Mutating a minibinder against the bacterial flagellar protein FlaF

Target, FlaF: MKVPDYKDPSQQPANPLGAYAAQAKESLSQREKEAHALVKAANSMQKLVENMDGAGAADVSAEDIEVTLDYNRQLWALFYEKAEEQLEKAPDALSQNIISLGNFVFMRSRQISKETNRDAQKRLFSILVDINRQIATGLFSAR

Starting binder, 83 residues: SRRRRRRRARRAIVRILLASGSDDGNLSAEVWIELLAAFLKPQGAGDDGDDYDPDDPEQVEELDEEFEDFFDLIPEVIAELRA

Co-folded model of the target and the binder:
């Protein structure tokens, strides 16, 4: 698994009070880490997809696929756990939506693990790439 | 029909973009997550999904085609709302 390594600009929490500048800085750092991790997972999956088309198609192993899926699954498991924690505190539409989307990501990951046809694997991966990239774009634009 | 599903998806996108103030094309992560969850719910693919069988290649292919349509609709709706 590859861990993202990026500089820490700020993420803004939902709290409007400027008196929480130190807490706001930590929260903004966390959103940027999440965005970078989503992009890293998306880029790793996209690289596999590109290798499946190229001269190196025979070099894409089941292990390469599982390592890449594991990174994305672990990332979404973190989002999922945070959403579950929030729902224990209070009803929250965003948290429920994260759980729904996470369940799809986990199901799609299992589909990819079971799939043996390269063209089908590429299509299945491409949906996960798109999901991660759009969410990451939104995390970056919230600065 | 496919045309009816597209109209429903389009209305949901319009509703979410207008309610969130995202009709200018600046979509937050929260809005993207809401859009994706709204797409997945009618398909039964996200949380209540005994209607969707991930082991049926035809259903998988149909869902993925609808995902592609959904991703294409979002910029189309934004362009119309900005006009």
């Amino acid at each position: 698994m590859k861990v993202p390594d990026y500089k820490d600009p700020s993420q803004q929490p939902a709290n409007p009070l400027g008196a929480y500048a130190a807490q706001a800085k930590e929260s903004l750092s966390q959103r940027e880490k999440e965005a970078h991790a989503l992009v890293k997972a998306a880029n790793s999956m996209q690289k596999l997809v590109e290798n499946m088309d190229g001269a190196g198609a025979a070099d894409v192993s089941a292990e390469d696929i599982e390592v890449t899926l594991d990174y994305n699954r672990q990332l979404w498991a973190l989002f999922y756990e945070k959403a579950e924690e929030q729902l224990e505190k209070a009803p929250d539409a965003l948290s429920q939506n994260i759980i729904s989307l996470g369940n799809f990501v986990f199901m799609r990951s299992r589909q990819i693990s079971k799939e043996t046809n390269r063209d089908a694997q590429k299509r299945l991966f491409s949906i996960l790439v798109d999901i991660n990239r759009q969410i990451a774009t939104g995390l970056f634009s919230a600065r | 029909s496919r045309r009816r599903r597209r109209r429903r998806a389009r209305r949901a996108i319009v509703r979410i973009l207008l309610a969130s103030g995202s009709d200018d094309g600046n979509l937050s992560a929260e809005v993207w997550i809401e859009l994706l969850a709204a797409f997945l719910k009618p398909q039964g693919a996200g949380d209540d999904g005994d209607d969707y069988d991930p082991d049926d290649p035809e259903q998988v292919e149909e869902l993925d085609e609808e995902f592609e349509d959904f991703f294409d609709l979002i910029p189309e709706v934004i362009a119309e709302l900005r006009a």

The site lay on FlaF's helices, where a hydrophobic patch including Leu94, Leu101, Phe104, Ile131 and Ile135 was bordered by charged and polar residues. The binder met it with its second and third helices and the loop between them. Here, Arg31 and all residues numbered above 90 are FlaF's, and the rest are the binder's.

Every structure and outcome below came from a prediction model, and no binding was measured. Each step mutated the reference, meaning the best design so far, initially the starting binder.

Step 1 combined S28A, E30L and E34D. Glu30 formed a salt bridge with Arg31 and lay against Leu94, while Ser28 grazed Gly138 and Glu34 grazed Asn97. The result was a large predicted loss. Leu30 kept Leu94 but could not pair with Arg31, and Asp34 hydrogen-bonded to Asn97. The missing bridge was one possible cause among several.

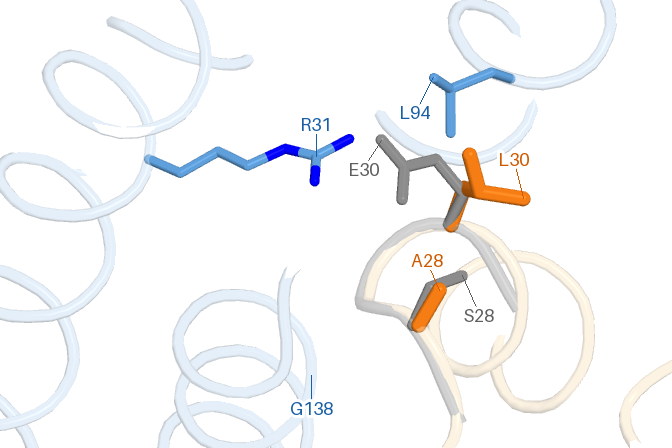
E30L and S28A near Arg31, Leu94 and Gly138, with old side chains gray, new ones orange and target residues blue. Only one of the repeated predictions is pictured each time, with dashes for its possible hydrogen bonds; the text follows the consensus of the predictions, so the two can differ.

Step 2 made E30Q, L40M and D64M. Besides Glu30, this replaced Leu40, which rested on Leu101 and Phe104, and Asp64, which paired with Arg108. It scored far below the reference. Met40 kept its partners, but both salt bridges vanished, Met64 lay against Arg123, Leu124 and Ile127, and the loop lost contacts. The binder may have shifted on the site.

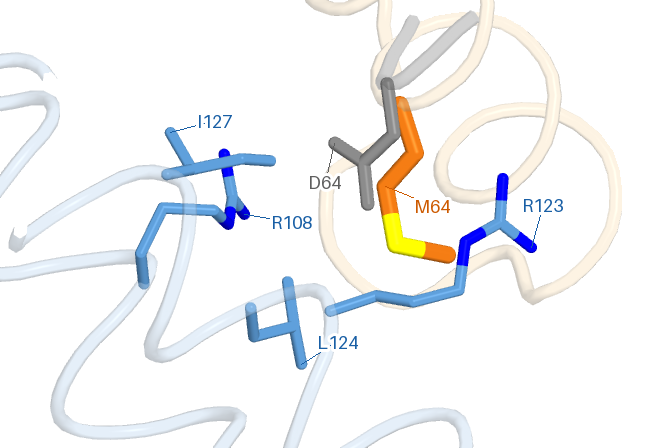
D64M with Arg108, Arg123, Leu124 and Ile127.

Step 3 tried E30D, A45R and E68R. Glu30 bridged to Arg31, Ala45 brushed Phe104 and Met107, and Glu68 had no steady partner. Predicted binding was essentially unchanged. Neither arginine made a firm contact, and Asp30 lost the bridge, suggesting it was dispensable. The hydrogen bond from Asp47 to Ser100 also disappeared, as in both earlier steps, so it was unlikely to explain their losses.

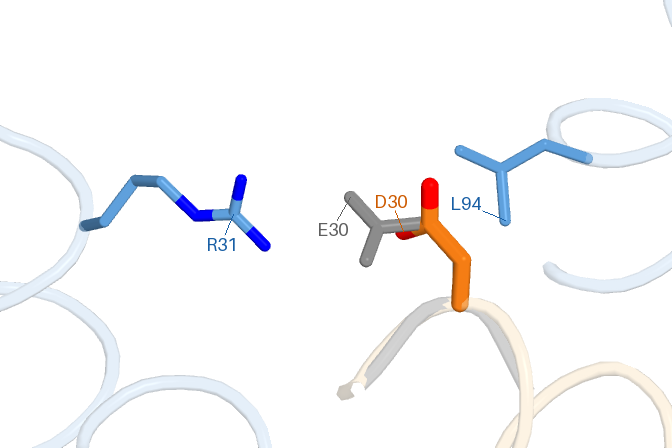
E30D beside Arg31 and Leu94.

Step 4 joined E30D to I33L and L36I. Ile33 touched Leu94, Asn97, Ile98, Leu101 and Ile135, and Leu36 touched Leu101, Ile131 and Ile135. Predicted binding was much weaker. Leu33 lost Asn97 and Leu101, and Ile36 lost Ile135. Since E30D had been tolerated, the two core swaps were the likelier cause. Leucine and isoleucine are the same size but branch at different carbons, which matters in a close fit.

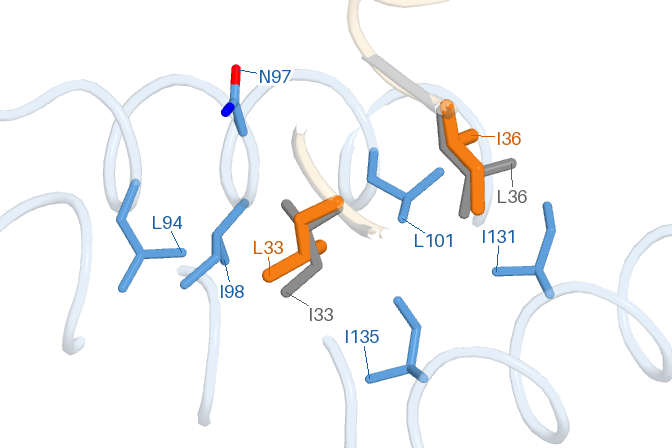
I33L and L36I among Leu94, Asn97, Ile98, Leu101, Ile131 and Ile135.

Step 5 introduced E30Y, Y52Q and E68Y, replacing the Arg31 partner, a loop tyrosine lying on Met107, and the free Glu68. The design fell far below the reference. Tyr30 kept only Leu94 and Tyr68 reached Ile127, but Gln52 found no steady partner and Pro54 stopped packing against Gln111. The ring at 52 may have steadied the loop.

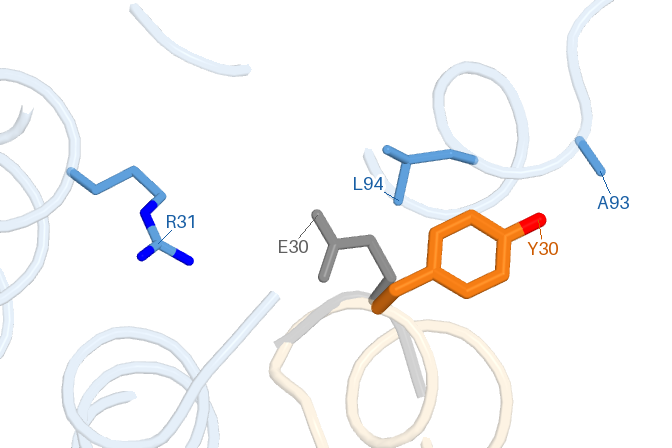
E30Y with Arg31, Ala93 and Leu94.

Step 6 made A29I, W32H and E34Q. Ala29 sat against Gly138 and Leu139, Trp32 lay on Gln134, and Glu34 skimmed Asn97. A large predicted loss followed. Yet Ile29 added Ile135, and His32 hydrogen-bonded to Gln134 and touched Gly138. The contacts did not explain the loss, although a branched residue may fit poorly where alanine lets a helix approach a glycine closely.

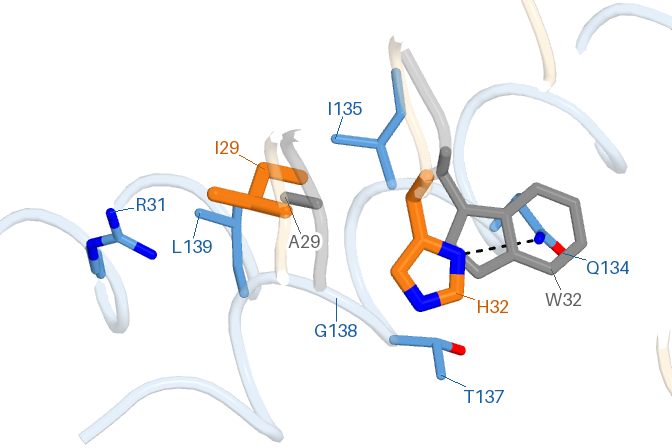
A29I and W32H near Gln134, Ile135, Gly138 and Leu139.

Step 7 tested E30F, Y52N and E68D, again replacing the partners of Arg31 and Met107 along with the unengaged Glu68. This scored far below the reference. Phe30 touched Leu94, Asp68 only grazed Ile127, and Asn52 left Met107. As in step 5, either the bulky ring at 30 or the missing ring at 52 could have been responsible.

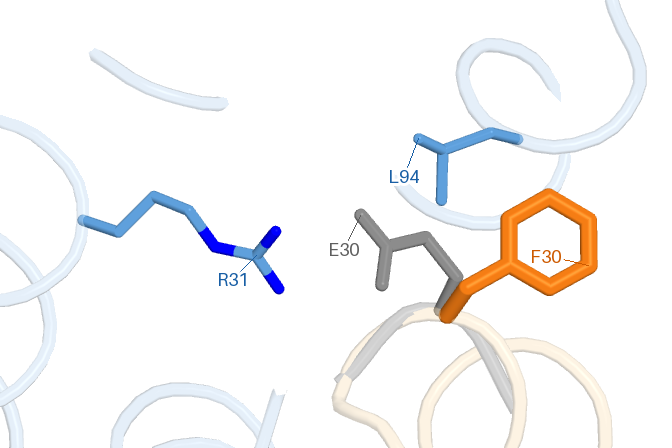
E30F beside Arg31 and Leu94.

Step 8 combined E30L, A37L and D64E. Glu30 and Asp64 held salt bridges to Arg31 and Arg108, and Ala37 sat against Asn97. The predicted loss was large, and the model could not place the binder reliably. Leu37 might have crowded Asn97, but there were no trustworthy contacts to check.

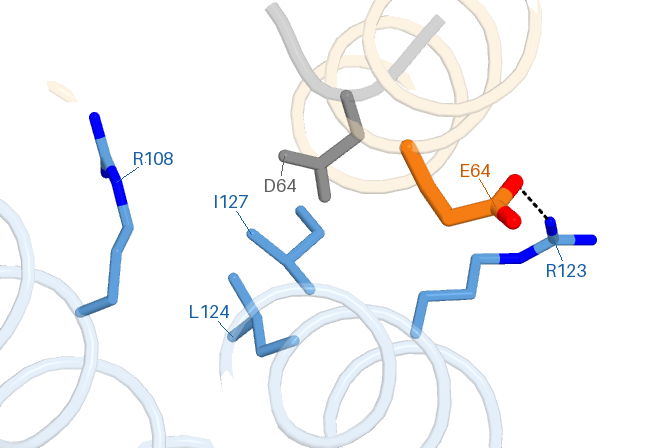
D64E with Arg108, Arg123, Leu124 and Ile127.

Step 9 made E30A, P54V and F71L. Alongside Glu30, it changed Pro54, which touched Met107 and Gln111, and Phe71, which lay on Asp130 and Gln134. The design scored about level with the reference. Val54 kept proline's contacts, including a backbone hydrogen bond to Gln111, so that role apparently did not require proline. Leu71 kept only Asp130, and Ala30 again suggested that the Arg31 bridge was optional.

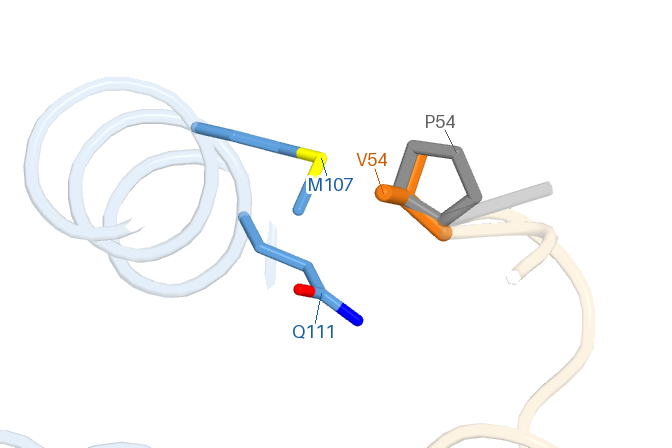
P54V against Met107 and Gln111.

Step 10 tried V60S, L63E and F71L. Val60 lightly touched Arg108, Gln111 and Leu124, Leu63 brushed Phe104 and Arg108, and Phe71 covered Asp130 and Gln134. Predicted binding was weaker. Ser60 made a backbone hydrogen bond to Arg123, but Glu63 had no steady partner and Asp55 lost its salt bridge to Lys114. With F71L tolerated earlier, the polar replacements near hydrophobic surface were the likelier cause.

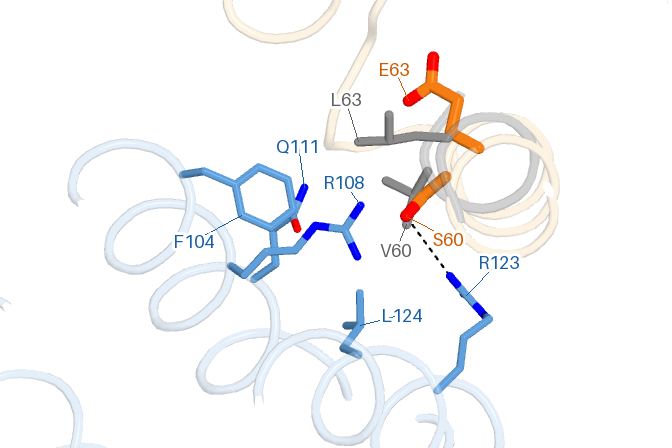
V60S and L63E near Phe104, Arg108, Gln111, Arg123 and Leu124.

Step 11 introduced L36F, D48E and E68K. Leu36 sat on Leu101, Ile131 and Ile135, while Asp48 and Glu68 had no steady partners. This gave a predicted gain and became the reference, carrying all three mutations forward. Phe36 touched Leu101, Ile131 and Gln134, Trp32 reached Ile135, and Leu63 settled on Phe104 as Phe67 left it. Neither Glu48 nor Lys68 made steady contact, so fuller packing by the ring was a plausible explanation, though it was never tested alone.

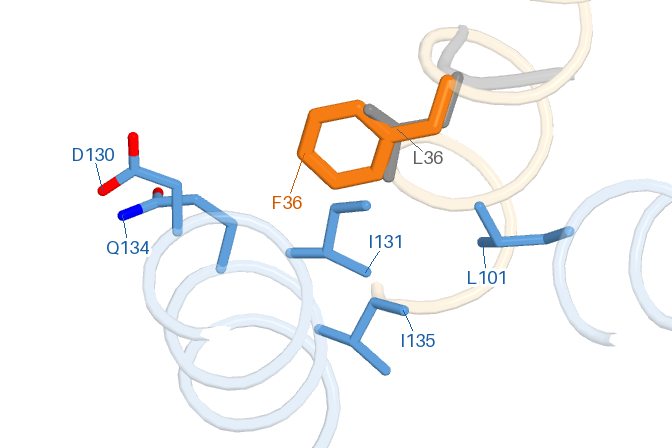
L36F among Leu101, Asp130, Ile131, Gln134 and Ile135.

Step 12 made L40M, E61Q and F71D. In the new reference, Leu40 touched Leu101 and Phe104, Glu61 touched Arg123, and Phe71 touched Asp130 and Gln134. The outcome was a predicted loss. Met40 kept its partners and Gln61 drew back, while Asp71 put a negative charge beside Asp130. That repulsion may have contributed, as may the loop's loss of contact with Met107.

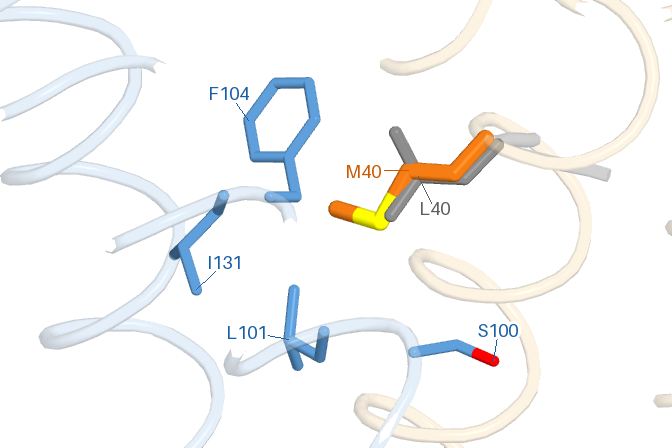
L40M with Ser100, Leu101, Phe104 and Ile131.

Step 13 combined S28T, D47P and E61A. Ser28 grazed Gly138, Asp47 now only skimmed Asn103, and Glu61 lay on Arg123. Predicted binding held steady, and the reference stayed. Thr28 remained peripheral, Pro47 touched Ser100, and Ala61 let go of Arg123. These edge positions seemed to contribute little.

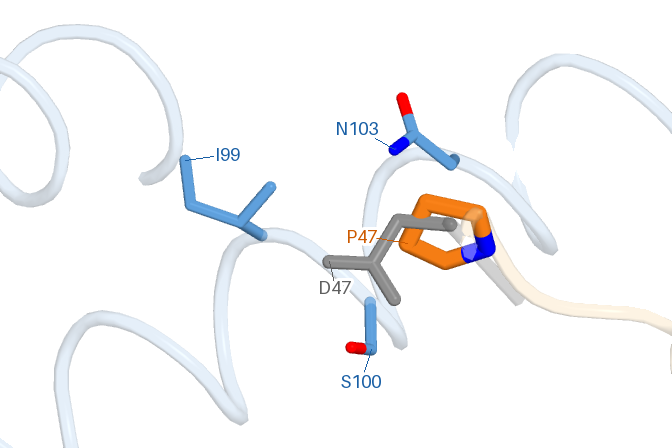
D47P near Ile99, Ser100 and Asn103.

Step 14 tested A29W, F36T and L40V. Ala29 faced Gly138 and Leu139, Phe36 covered Leu101, Ile131 and Gln134, and Leu40 touched Leu101 and Phe104. It scored far below the reference. Trp29 added Arg31 and Leu94, but Thr36 lost Gln134 and Val40 lost Leu101. Both smaller residues probably left the core underfilled and favored the helix less, and tryptophan may have been too bulky.

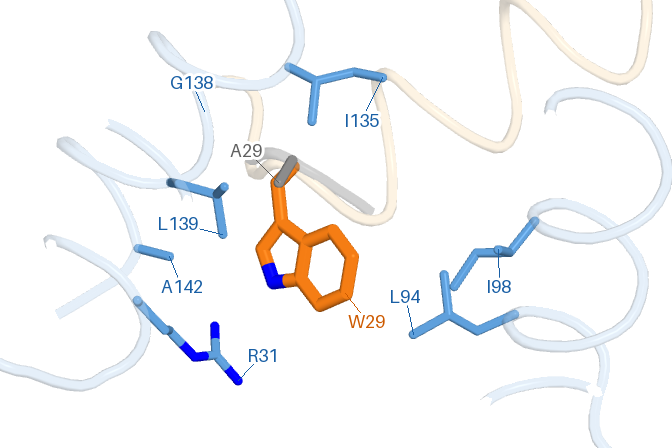
A29W near Arg31, Leu94, Ile135, Gly138 and Leu139.

Step 15 made P42I, E61A and F71L. Pro42 had no steady target contact, Glu61 touched Arg123, and Phe71 lay on Asp130 and Gln134. Predicted binding was stronger, and this design became the reference. Ile42 and Ala61 made no steady contact, Leu71 kept only Asp130, and Phe36 gained Ile135. E61A and F71L had each appeared in neutral steps, so removing a proline from the second helix may have helped, though the combination could also have mattered.

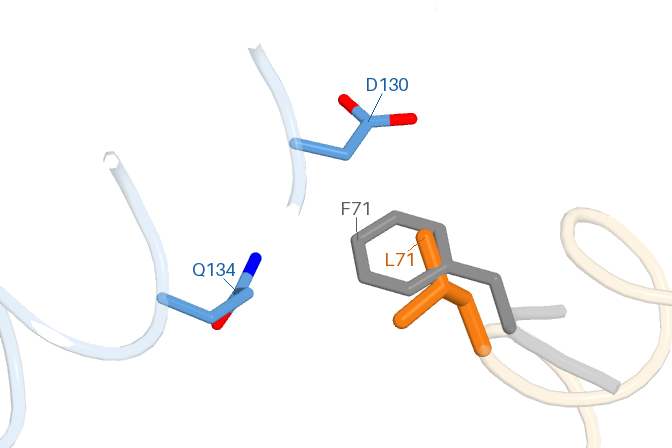
F71L beside Asp130 and Gln134.

Step 16 tried A29Q, F67Y and L71F. Ala29 rested on Gly138 and Leu139, Phe67 on Ile127, Asp130 and Ile131, and Leu71 on Asp130. The design scored below the reference. Gln29 added Ile135 while Glu30 lost its bridge, Tyr67 hydrogen-bonded to Asp130 but left Ile131, and Phe71 touched Gln134 instead of Asp130. Crowding at 29 or poorer hydrophobic packing at 67 could have outweighed the new bond.

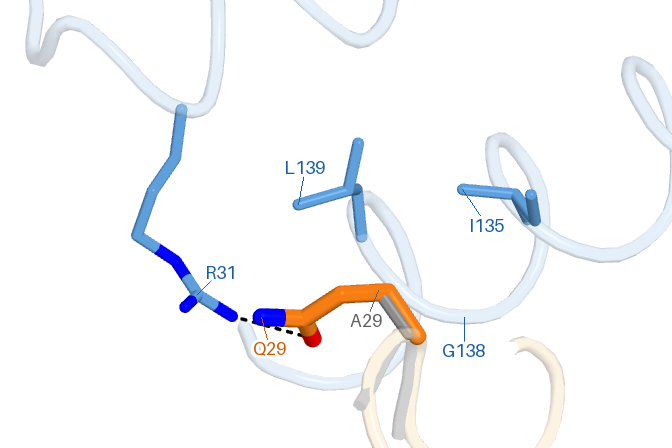
A29Q with Arg31, Ile135, Gly138 and Leu139.

Step 17 introduced S28T, G46A and K68T. Ser28 and Gly46 brushed Gly138 and Ser100 respectively, and Lys68 by now hydrogen-bonded to Ser126 and paired with Asp130. There was no clear predicted change, so the reference stayed. Thr68 lost both interactions, while Ala46 gained a backbone hydrogen bond to Ser100. These changes may have canceled, or each been minor.

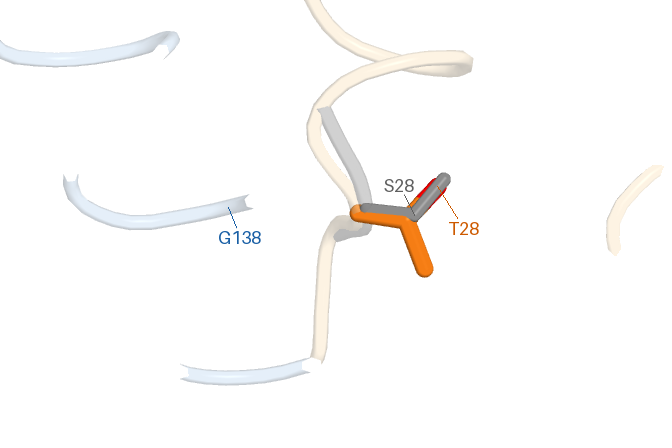
S28T beside Gly138.

The best design was the one from step 15, which scored far above the starting binder and had a confidently predicted interface. It carried L36F, P42I, D48E, E61A, E68K and F71L.

Final binder: SRRRRRRRARRAIVRILLASGSDDGNLSAEVWIELFAAFLKIQGAGDEGDDYDPDDPEQVAELDEEFKDFLDLIPEVIAELRA

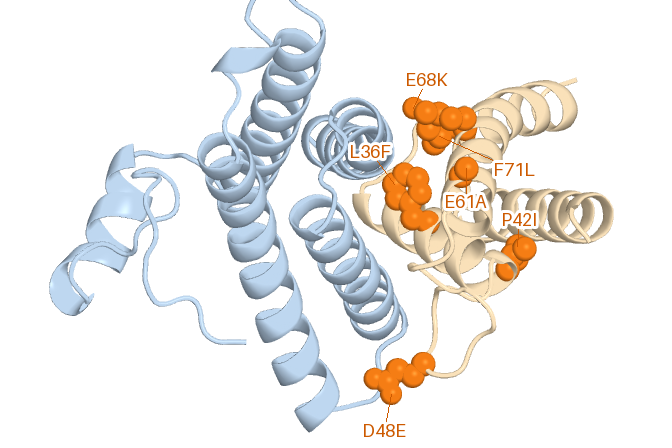
The final complex, with FlaF pale blue, the binder pale orange and the changed side chains as orange spheres.

Because mutations always came in groups, the lessons for single positions are inferences. The predictions favor a closely fitted hydrophobic face on the second helix, with Ile33, Phe36 and Leu40 meeting around FlaF's Leu101 and Trp32 on Gln134 and Ile135. They favor small residues at 29 and 37, and no proline at 42. In the loop, they favor Tyr52 on Met107 and proline or valine at 54. On the third helix, they favor Leu63 on Phe104, Phe67 on Ile127 and Ile131, and leucine at 71.

Among the charged contacts, Asp64 with Arg108 and Asp55 with Lys114 look worth keeping, whereas the salt bridges from 30 and 68 appeared optional. The predictions argue against bulky residues at 29 or 30, smaller or differently branched core side chains, polar replacements at 60 and 63, and a negative charge next to FlaF's Asp130.